Designing a minibinder for an acyl-CoA dehydrogenase domain

The target is an acyl-CoA dehydrogenase C-terminal domain-containing protein from a Betaproteobacteria bacterium. The site spans helices and loops, with aromatic and aliphatic side chains lying beside charged ones.

Target sequence: MAELSSVQARIAEAASCVEFAETVIRRDWQTLEANVIAGEFPSMETKLRWKRNVAFATGLAVRAIDALMPAAGAGGLKLDLPLQRQFRDIHAASSHIALTWDVHAAAYGQSALGLQPQGGLLL

Starting binder, 67 residues: MTEEDRKIILEGGYSLASPEVRKILDNASKENALIIAIWIYDAYDEGKISKEKAEEFREYFAKILLN

The two are predicted to dock like this:
């Protein structure tokens, strides 16, 4: 059996990844809800933040999986079913998200610096 | 939500009358609603759908969000 303290640290890392991803996505979902209630379309800044955070949260899901792979080999782990579903939903887009993070991070950063975003056609 | 789901919505013309589009939306979680919103508003900003169609999806989101 591998180091138990290493397994414990990997479980904690995965738990943090899941919690941070869920919290951020829930906050952005609330922003969408507010736009819907107000009858408004989101601002460009809000859309860029949503894209940035979805890409980042998917990266956290991948990081959580990577942290748990050695622990699964050592003793098997199961997350709660609701967290597993959220996790799978985010992870299903992971191949797109790896490329998407670089694009959306750059687009957000350019906008925050007062520049025209480079992340594609924002017409 | 997958790239196939995105393609189904796109090829369904972003239409709530499409059974395939409705199936995807009806099974969506709250997190998926955010992703779908990104797709719809991008399509609107790119000129692919009208404001009226985007508003139909916005009203559909209200049902998901208040559920």
């Amino acid at each position: 059996m591998a180091e138990l303290s290493s397994v414990q640290a990997r479980i904690a890392e995965a738990a943090s990844c899941v919690e941070f991803a869920e919290t951020v996505i829930r906050r952005d979902w609330q922003t969408l809800e507010a736009n819907v209630i107000a009858g408004e379309f989101p601002s460009m800044e809000t859309k860029l933040r949503w894209k940035r955070n979805v890409a980042f949260a998917t990266g956290l899901a991948v990081r959580a999986i990577d942290a748990l792979m050695p622990a699964a080999g050592a003793g098997g782990l199961k997350l709660d079913l609701p967290l597993q579903r959220q996790f799978r939903d985010i992870h299903a887009a992971s191949s797109h998200i790896a490329l998407t993070w670089d694009v959306h991070a750059a687009a957000y950063g350019q906008s925050a610096l007062g520049l025209q975003p480079q992340g594609g056609l924002l017409l | 939500m997958t790239e196939e789901d995105r393609k189904i919505i796109l090829e369904g013309g972003y239409s709530l009358a499409s059974p395939e589009v409705r199936k995807i939306l009806d099974n969506a979680s709250k997190e998926n609603a955010l992703i779908i919103a990104i797709w719809i508003y991008d399509a609107y900003d790119e000129g692919k759908i009208s404001k009226e169609k985007a508003e139909e999806f916005r009203e559909y989101f209200a049902k998901i969000l208040l559920n």

All structures and outcomes here are computed, so stronger and weaker refer to predicted interface scores, not measured affinities. The starting binder meets the target through its third and fourth helices. Each step makes substitutions in the working design, the best one so far.

What does D42N/L66I do to the starting design? Binder D42, on helix 3, forms salt bridges with target K47 and K51, while L66, on helix 4, grazes target E33.

The modelled interaction gets weaker, and the starting design stays. The variant has no reliable pose. Asparagine is about the size of aspartate but neutral, so lost attraction to the lysines is a likely cause, though L66I may contribute.

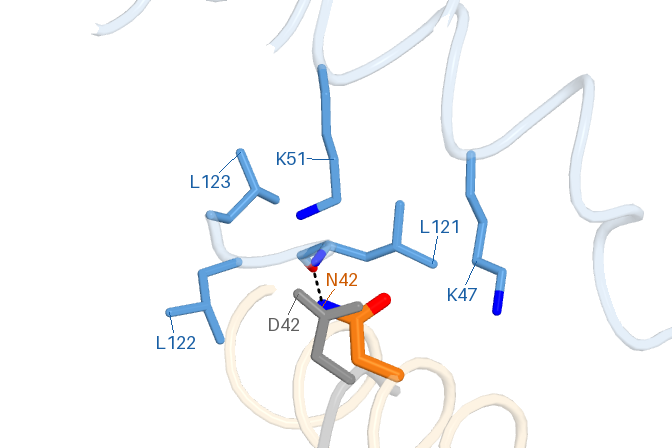
Binder D42N, with the old side chain in gray, the new one in orange, and target K47, K51 and L121 to L123 in blue. These views use one predicted model apiece and draw its polar contacts as dashes; the discussion ignores those that don't recur across predictions.

How does E31M/Y41F/D42E fare? On helix 3, binder E31 brushes target I25, Y41 rests against target F41, P42 and W50, and D42 pairs with the target lysines.

This variant is far inferior by the score and is dropped. Its placement is uncertain. Glutamate keeps the charge but reaches farther, which may spoil the salt-bridge geometry, although its effect cannot be separated from the others.

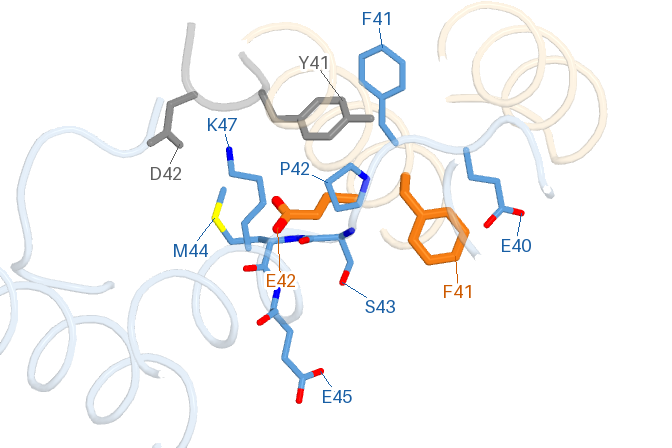
Binder Y41F/D42E, laid onto the earlier pose, near target E40 to E45 and K47.

What follows from K30I/D42I? Binder K30, on helix 3, lies against target W29 and makes a backbone hydrogen bond to it, while D42 bridges to target K47 and K51.

The modelled interaction gets much weaker, leaving the starting design in place. No dependable pose emerges, but isoleucine cannot form a salt bridge. Every variant that replaces D42 has lost ground, suggesting that a short acid suits this spot.

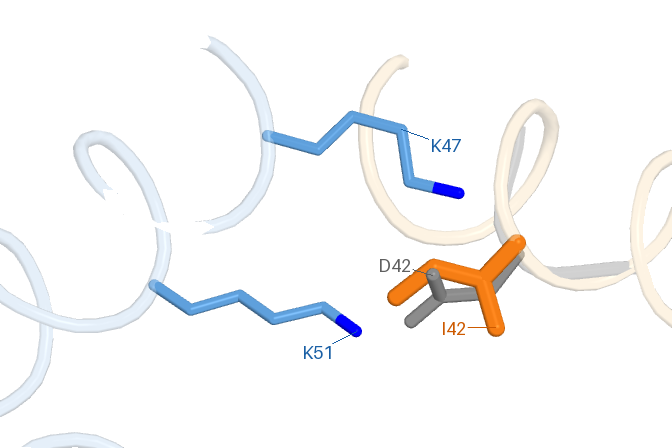
Binder D42I, laid onto the earlier pose, beside target K47 and K51.

Which way does I35K/I38L/Y41F move the score? Along helix 3, binder I35 grazes target V54, I38 sits against target W50 and K51, and Y41 meets target F41, P42 and W50.

The modelled interaction gets stronger, and this becomes the working design. The binder shifts, putting K35 against target W29 and L38 against target K47 and W50. Binder F41 contacts target L32, V36, F41 and P42, with a backbone hydrogen bond to target K47. Elsewhere, binder L34 trades target D28 and W50 for W29 and E33, binder D45 gains target M44, and binder K30 stops packing against target W29. A ring without its hydroxyl and a differently branched aliphatic chain may settle better into this nonpolar surface, but the credit is shared by all three substitutions.

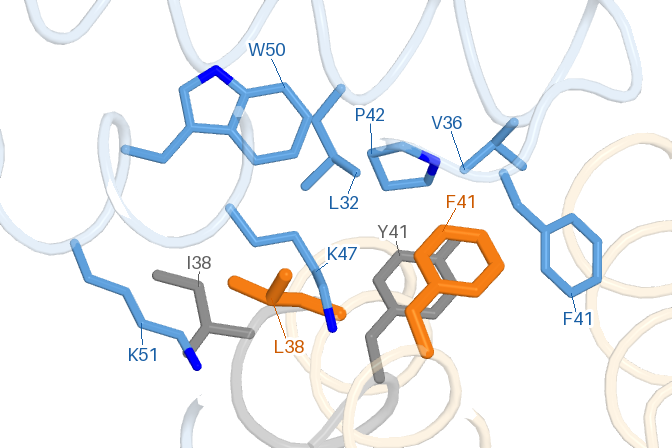
Binder I38L/Y41F among target L32, V36, F41, P42, K47, W50 and K51.

What happens with L34A/K35G/F41M? Binder L34 covers target W29, L32 and E33, and K35 leans on target W29. Binder F41 sits among target L32, V36, F41 and P42.

By the score it is far inferior, so it is discarded. Binder A34 keeps target W29 and L32, G35 hardly reaches target W29, and M41 retains only target F41 and P42. Shortening two side chains and removing a ring probably leaves the interface underfilled, and glycine may also loosen the helix.

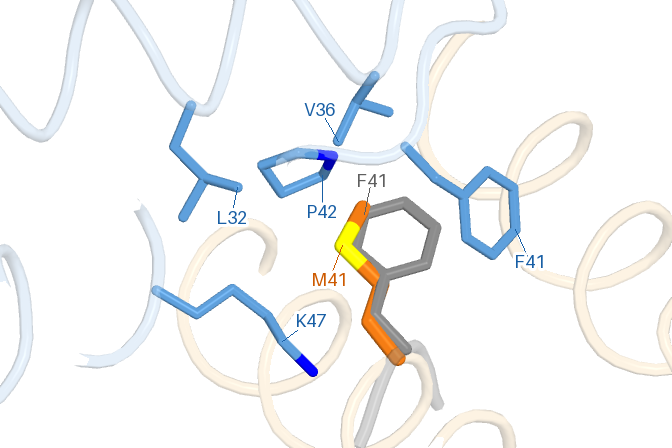
Binder F41M with target L32, V36, F41, P42 and K47.

How does S15N/E55D compare? Binder S15 lies in a loop with no lasting target contact, and E55, on helix 4, just reaches target F41.

The variant is superior by the score, and both substitutions are carried forward. Binder N15 still has no steady partner, while D55 now rests against target F41 and R58 leaves that ring. Binder E46 gains a hydrogen bond to the backbone of target G120. The shorter acid may let helix 4 fit more snugly, though an indirect effect of S15N is possible.

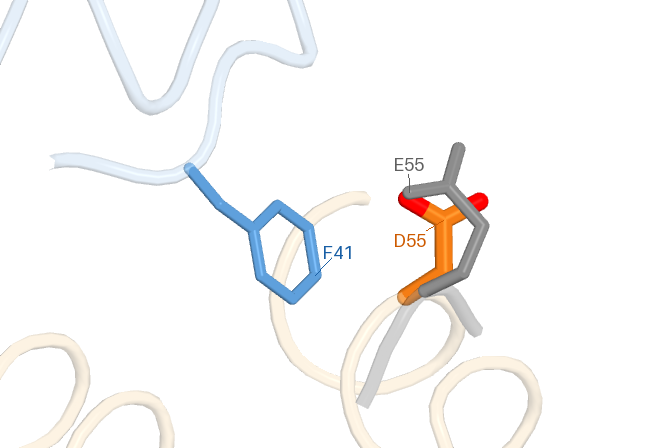
Binder E55D beside target F41.

What is the effect of R6V/F61W? Binder R6, on helix 1, lies against target L122, and F61, on helix 4, brushes target V36.

A much weaker modelled interaction results, and neither substitution is kept. With no trustworthy pose, the cause is conjecture: valine may be too short to reach the target's tail, or tryptophan too bulky for its place.

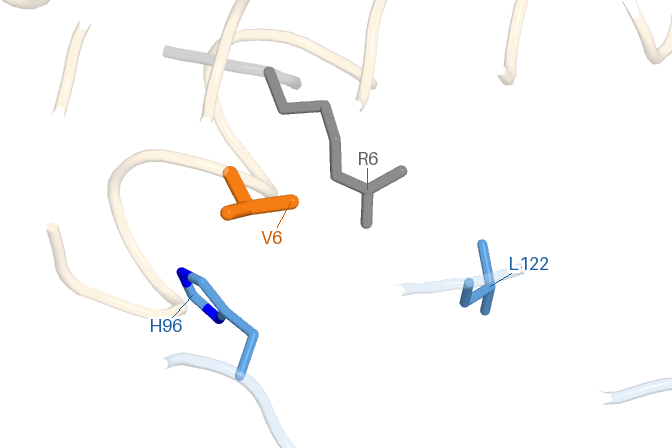
Binder R6V near target H96 and L122.

Where does E31D/A62F/L66A rank? Binder E31 lightly contacts target W29. On helix 4, A62 skims target V36 and I37, and L66 rests on target I37.

It is far inferior by the score, and the working design stands. The new contacts are uncertain. Phenylalanine could crowd the gap between the helices, while alanine at 66 would give up nonpolar contact with target I37.

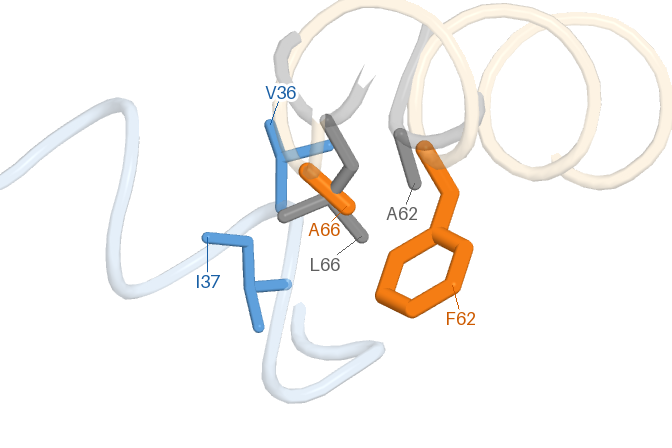
Binder A62F/L66A facing target V36 and I37.

What comes of L38W/K51E/R58A? Binder L38 now nestles against target K47, W50 and L123. On helix 4, binder K51 contacts target F41, while R58 lies along target V36 and G39 and hydrogen-bonds to the V36 backbone.

The modelled interaction weakens sharply, and the variant is set aside. It cannot be placed with confidence. Tryptophan may overfill the leucine's space, alanine cannot supply arginine's side-chain hydrogen bond, and K51E reverses a charge. Any of these could be responsible.

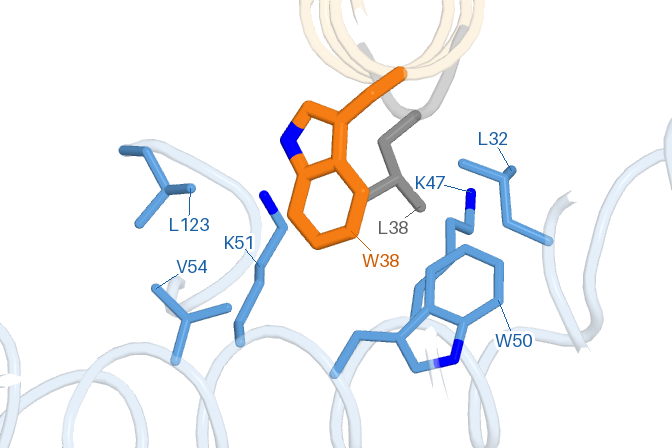
Binder L38W among target L32, K47, W50, K51, V54 and L123.

How does the interface respond to R6Y/D55Y/L65R? Binder R6 contacts target L122, D55 contacts target F41, and L65, on helix 4, covers target E33, V36 and I37.

This step is far inferior by the score and is not retained. No clear pose is predicted. Arginine might pair with target E33, but it would also bring charge onto a nonpolar patch that leucine suits. The tyrosines may add fitting problems of their own.

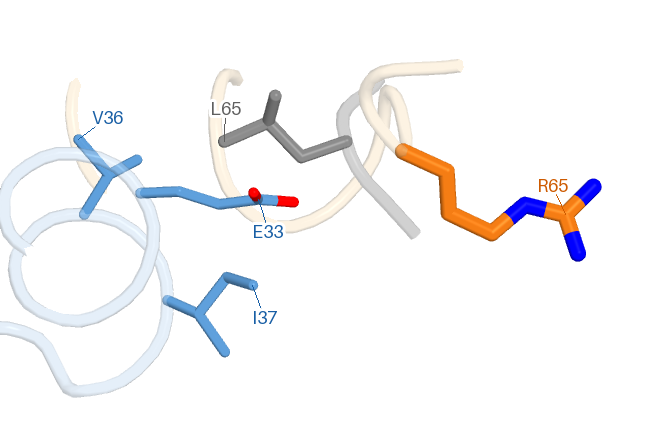
Binder L65R, laid onto the earlier pose, with target E33, V36 and I37.

What does E31K/F41T/L65W bring? Binder E31 grazes target W29, binder F41 fits among target L32, V36, F41 and P42, and L65 lies over target E33, V36 and I37.

The modelled interaction gets far weaker, so the working design is unchanged. The pose is unresolved. Small, polar threonine probably cannot replace the ring's broad nonpolar surface, though the charge reversal and the bulky tryptophan may matter too.

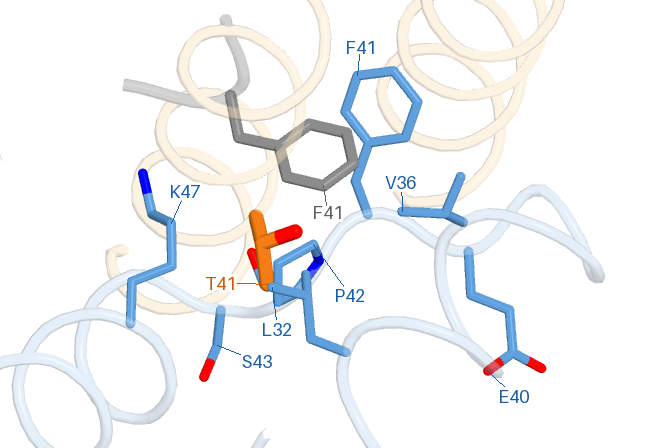
Binder F41T, laid onto the earlier pose, near target L32, V36, E40 to S43 and K47.

How does E46Q/F61Y turn out? Binder E46, on helix 3, hydrogen-bonds to the backbone of target G120, and F61 has slight contact with target V36.

The pair proves far inferior by the score and is dropped. There is no reliable pose to explain so large a loss from such modest changes. Neutral glutamine may be a poorer partner for the backbone, or tyrosine's hydroxyl may be hard to accommodate.

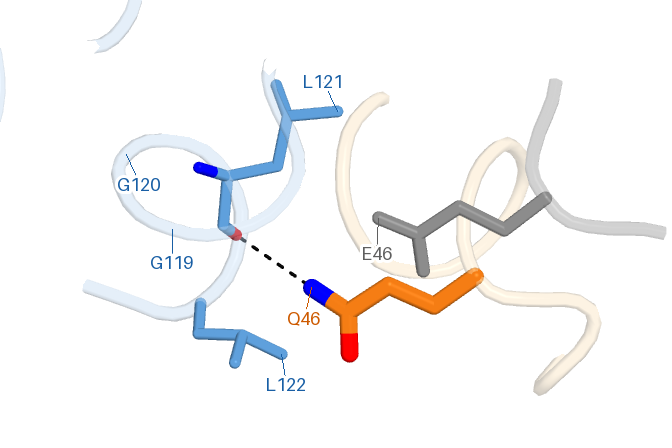
Binder E46Q beside target G119 to L122.

What results from N32D/A37G/F61L? On helix 3, binder N32 has no persistent target contact and A37 skims target V36, as does F61 from helix 4.

A stronger modelled interaction makes this the working design. The substituted positions touch the target as little as before, so their contacts do not explain the gain. Elsewhere, binder R6 and W39 gain hydrogen bonds to the backbone of target L123, and binder L10 replaces R6 against target L122. Binder D45 loses target M44, and L65 loses target E33. Smaller side chains may let the binder's helices settle toward the target's tail, but no single substitution can be credited.

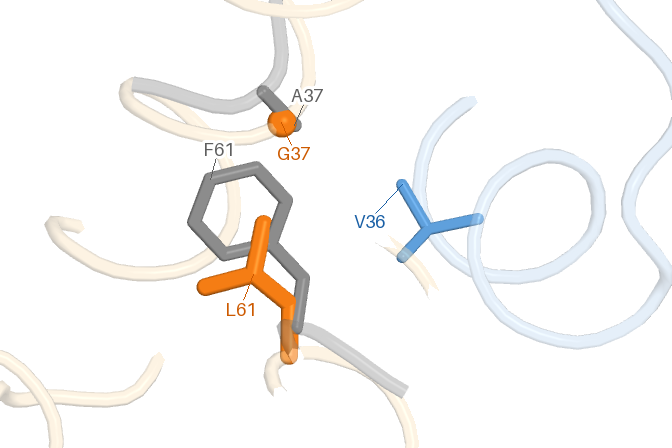
Binder A37G/F61L near target V36.

Which way does E31V/D45L/L65H go? Binder E31 now rests on target W29, D45 on helix 3 forms a salt bridge with target K47, and L65 covers target V36 and I37.

The modelled interaction becomes much weaker, and the substitutions are discarded. In a shifted pose, binder V31 meets target E33, L45 only grazes target L48, A107, G119 and G120, and H65 has no steady partner. Binder L34 gains target V36 and binder F41 gains target K47, but R6 and L10 lose their holds on the target's tail and L38 loses target L32. Giving up both a salt bridge and nonpolar packing probably unseats the binder.

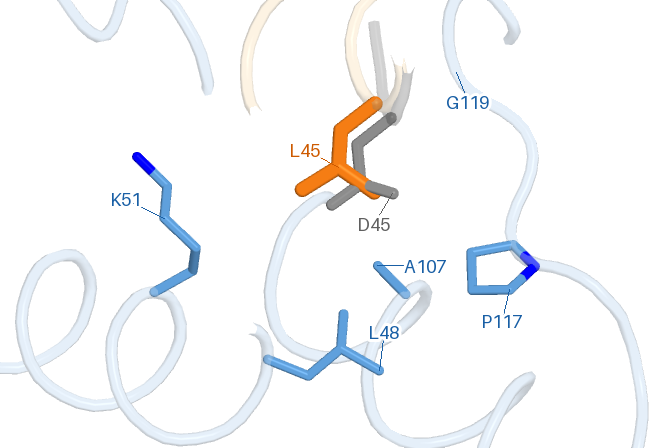
Binder D45L, with the old binder laid onto the new pose, near target L48, K51, A107, P117 and G119.

What about E31F/L34I/Y44F? On helix 3, binder E31 contacts target W29, L34 spans target W29, L32 and E33, and Y44 leans on target F41.

The result is far inferior by the score, and the working design holds. No convincing pose is found. Isoleucine branches nearer the backbone than leucine and may fit less well, although the added ring at 31 or the missing hydroxyl at 44 could also be costly.

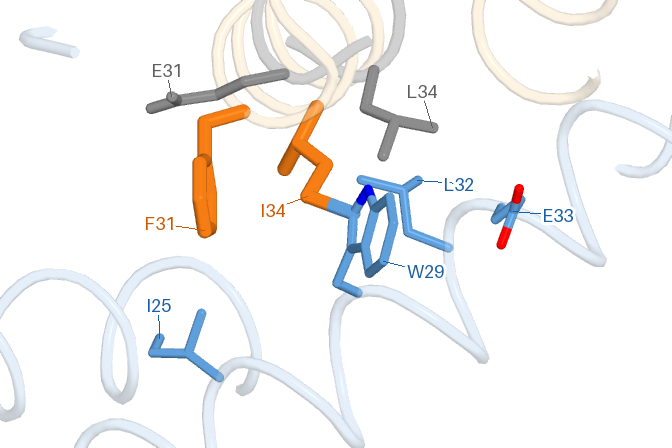
Binder E31F/L34I with target I25, W29, L32 and E33.

How does F41R/A62L/L66R fare? Binder F41 is surrounded by target L32, N35, V36, F41 and P42, while A62 and L66 both rest on target I37.

The modelled interaction gets much weaker, and the variant is not kept. Its placement is in doubt, but both arginines would put charge on largely nonpolar surfaces, and leucine at 62 may be too large. Methionine, threonine and arginine at binder position 41 have all accompanied large losses, which points to a preference for the ring.

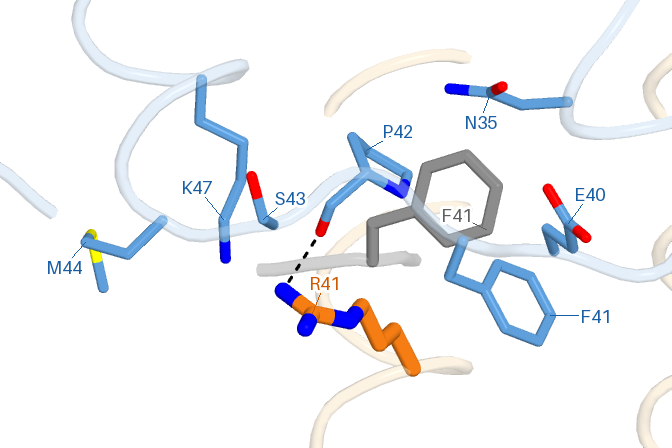
Binder F41R near target N35, E40 to M44 and K47.

The best design overall combines I35K/I38L/Y41F, S15N/E55D and N32D/A37G/F61L. It is far superior to the start by the score, and its interface is predicted with confidence.

Final binder: MTEEDRKIILEGGYNLASPEVRKILDNASKEDALKIGLWIFDAYDEGKISKEKADEFREYLAKILLN

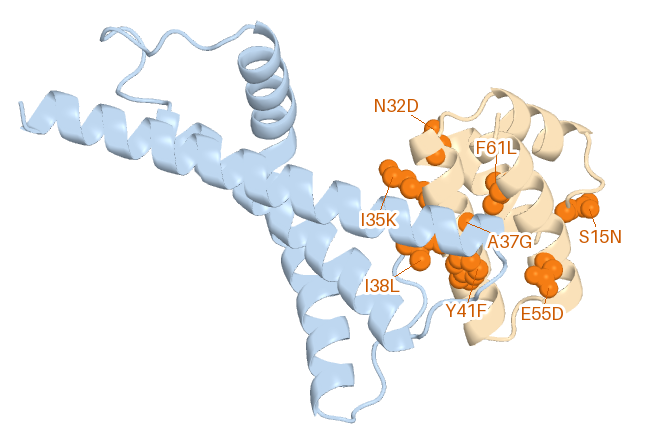
The final complex, with the target in pale blue, the binder in pale orange and side chains that differ from the start as orange spheres.

Because substitutions came in groups, the preferences at single positions are inferences. The predictions favor a nonpolar center on binder helix 3: leucines at 34 and 38 against the target's W29, L32 and W50 surface, and phenylalanine at 41 among target L32, V36, F41 and P42. Beside it, they favor aspartates at 42 and 45 facing the target's K47 and K51 patch, with binder E31 and K35 resting on target W29.

Around this center, binder Y44, K51, A54 and D55 gather on target F41, and binder R58 hydrogen-bonds to the backbone of target V36. A small residue at binder position 62 and leucines at 65 and 66 suit the target's V36 and I37 patch. Binder R6, W39 and E46 supply hydrogen bonds to the backbone of the target's tail, with L10 adding nonpolar contact. The predictions disfavor variants that replace the acids at binder positions 42, 45 or 46, remove the ring at 41, enlarge 38, 61 or 62, or put charge at 65 or 66.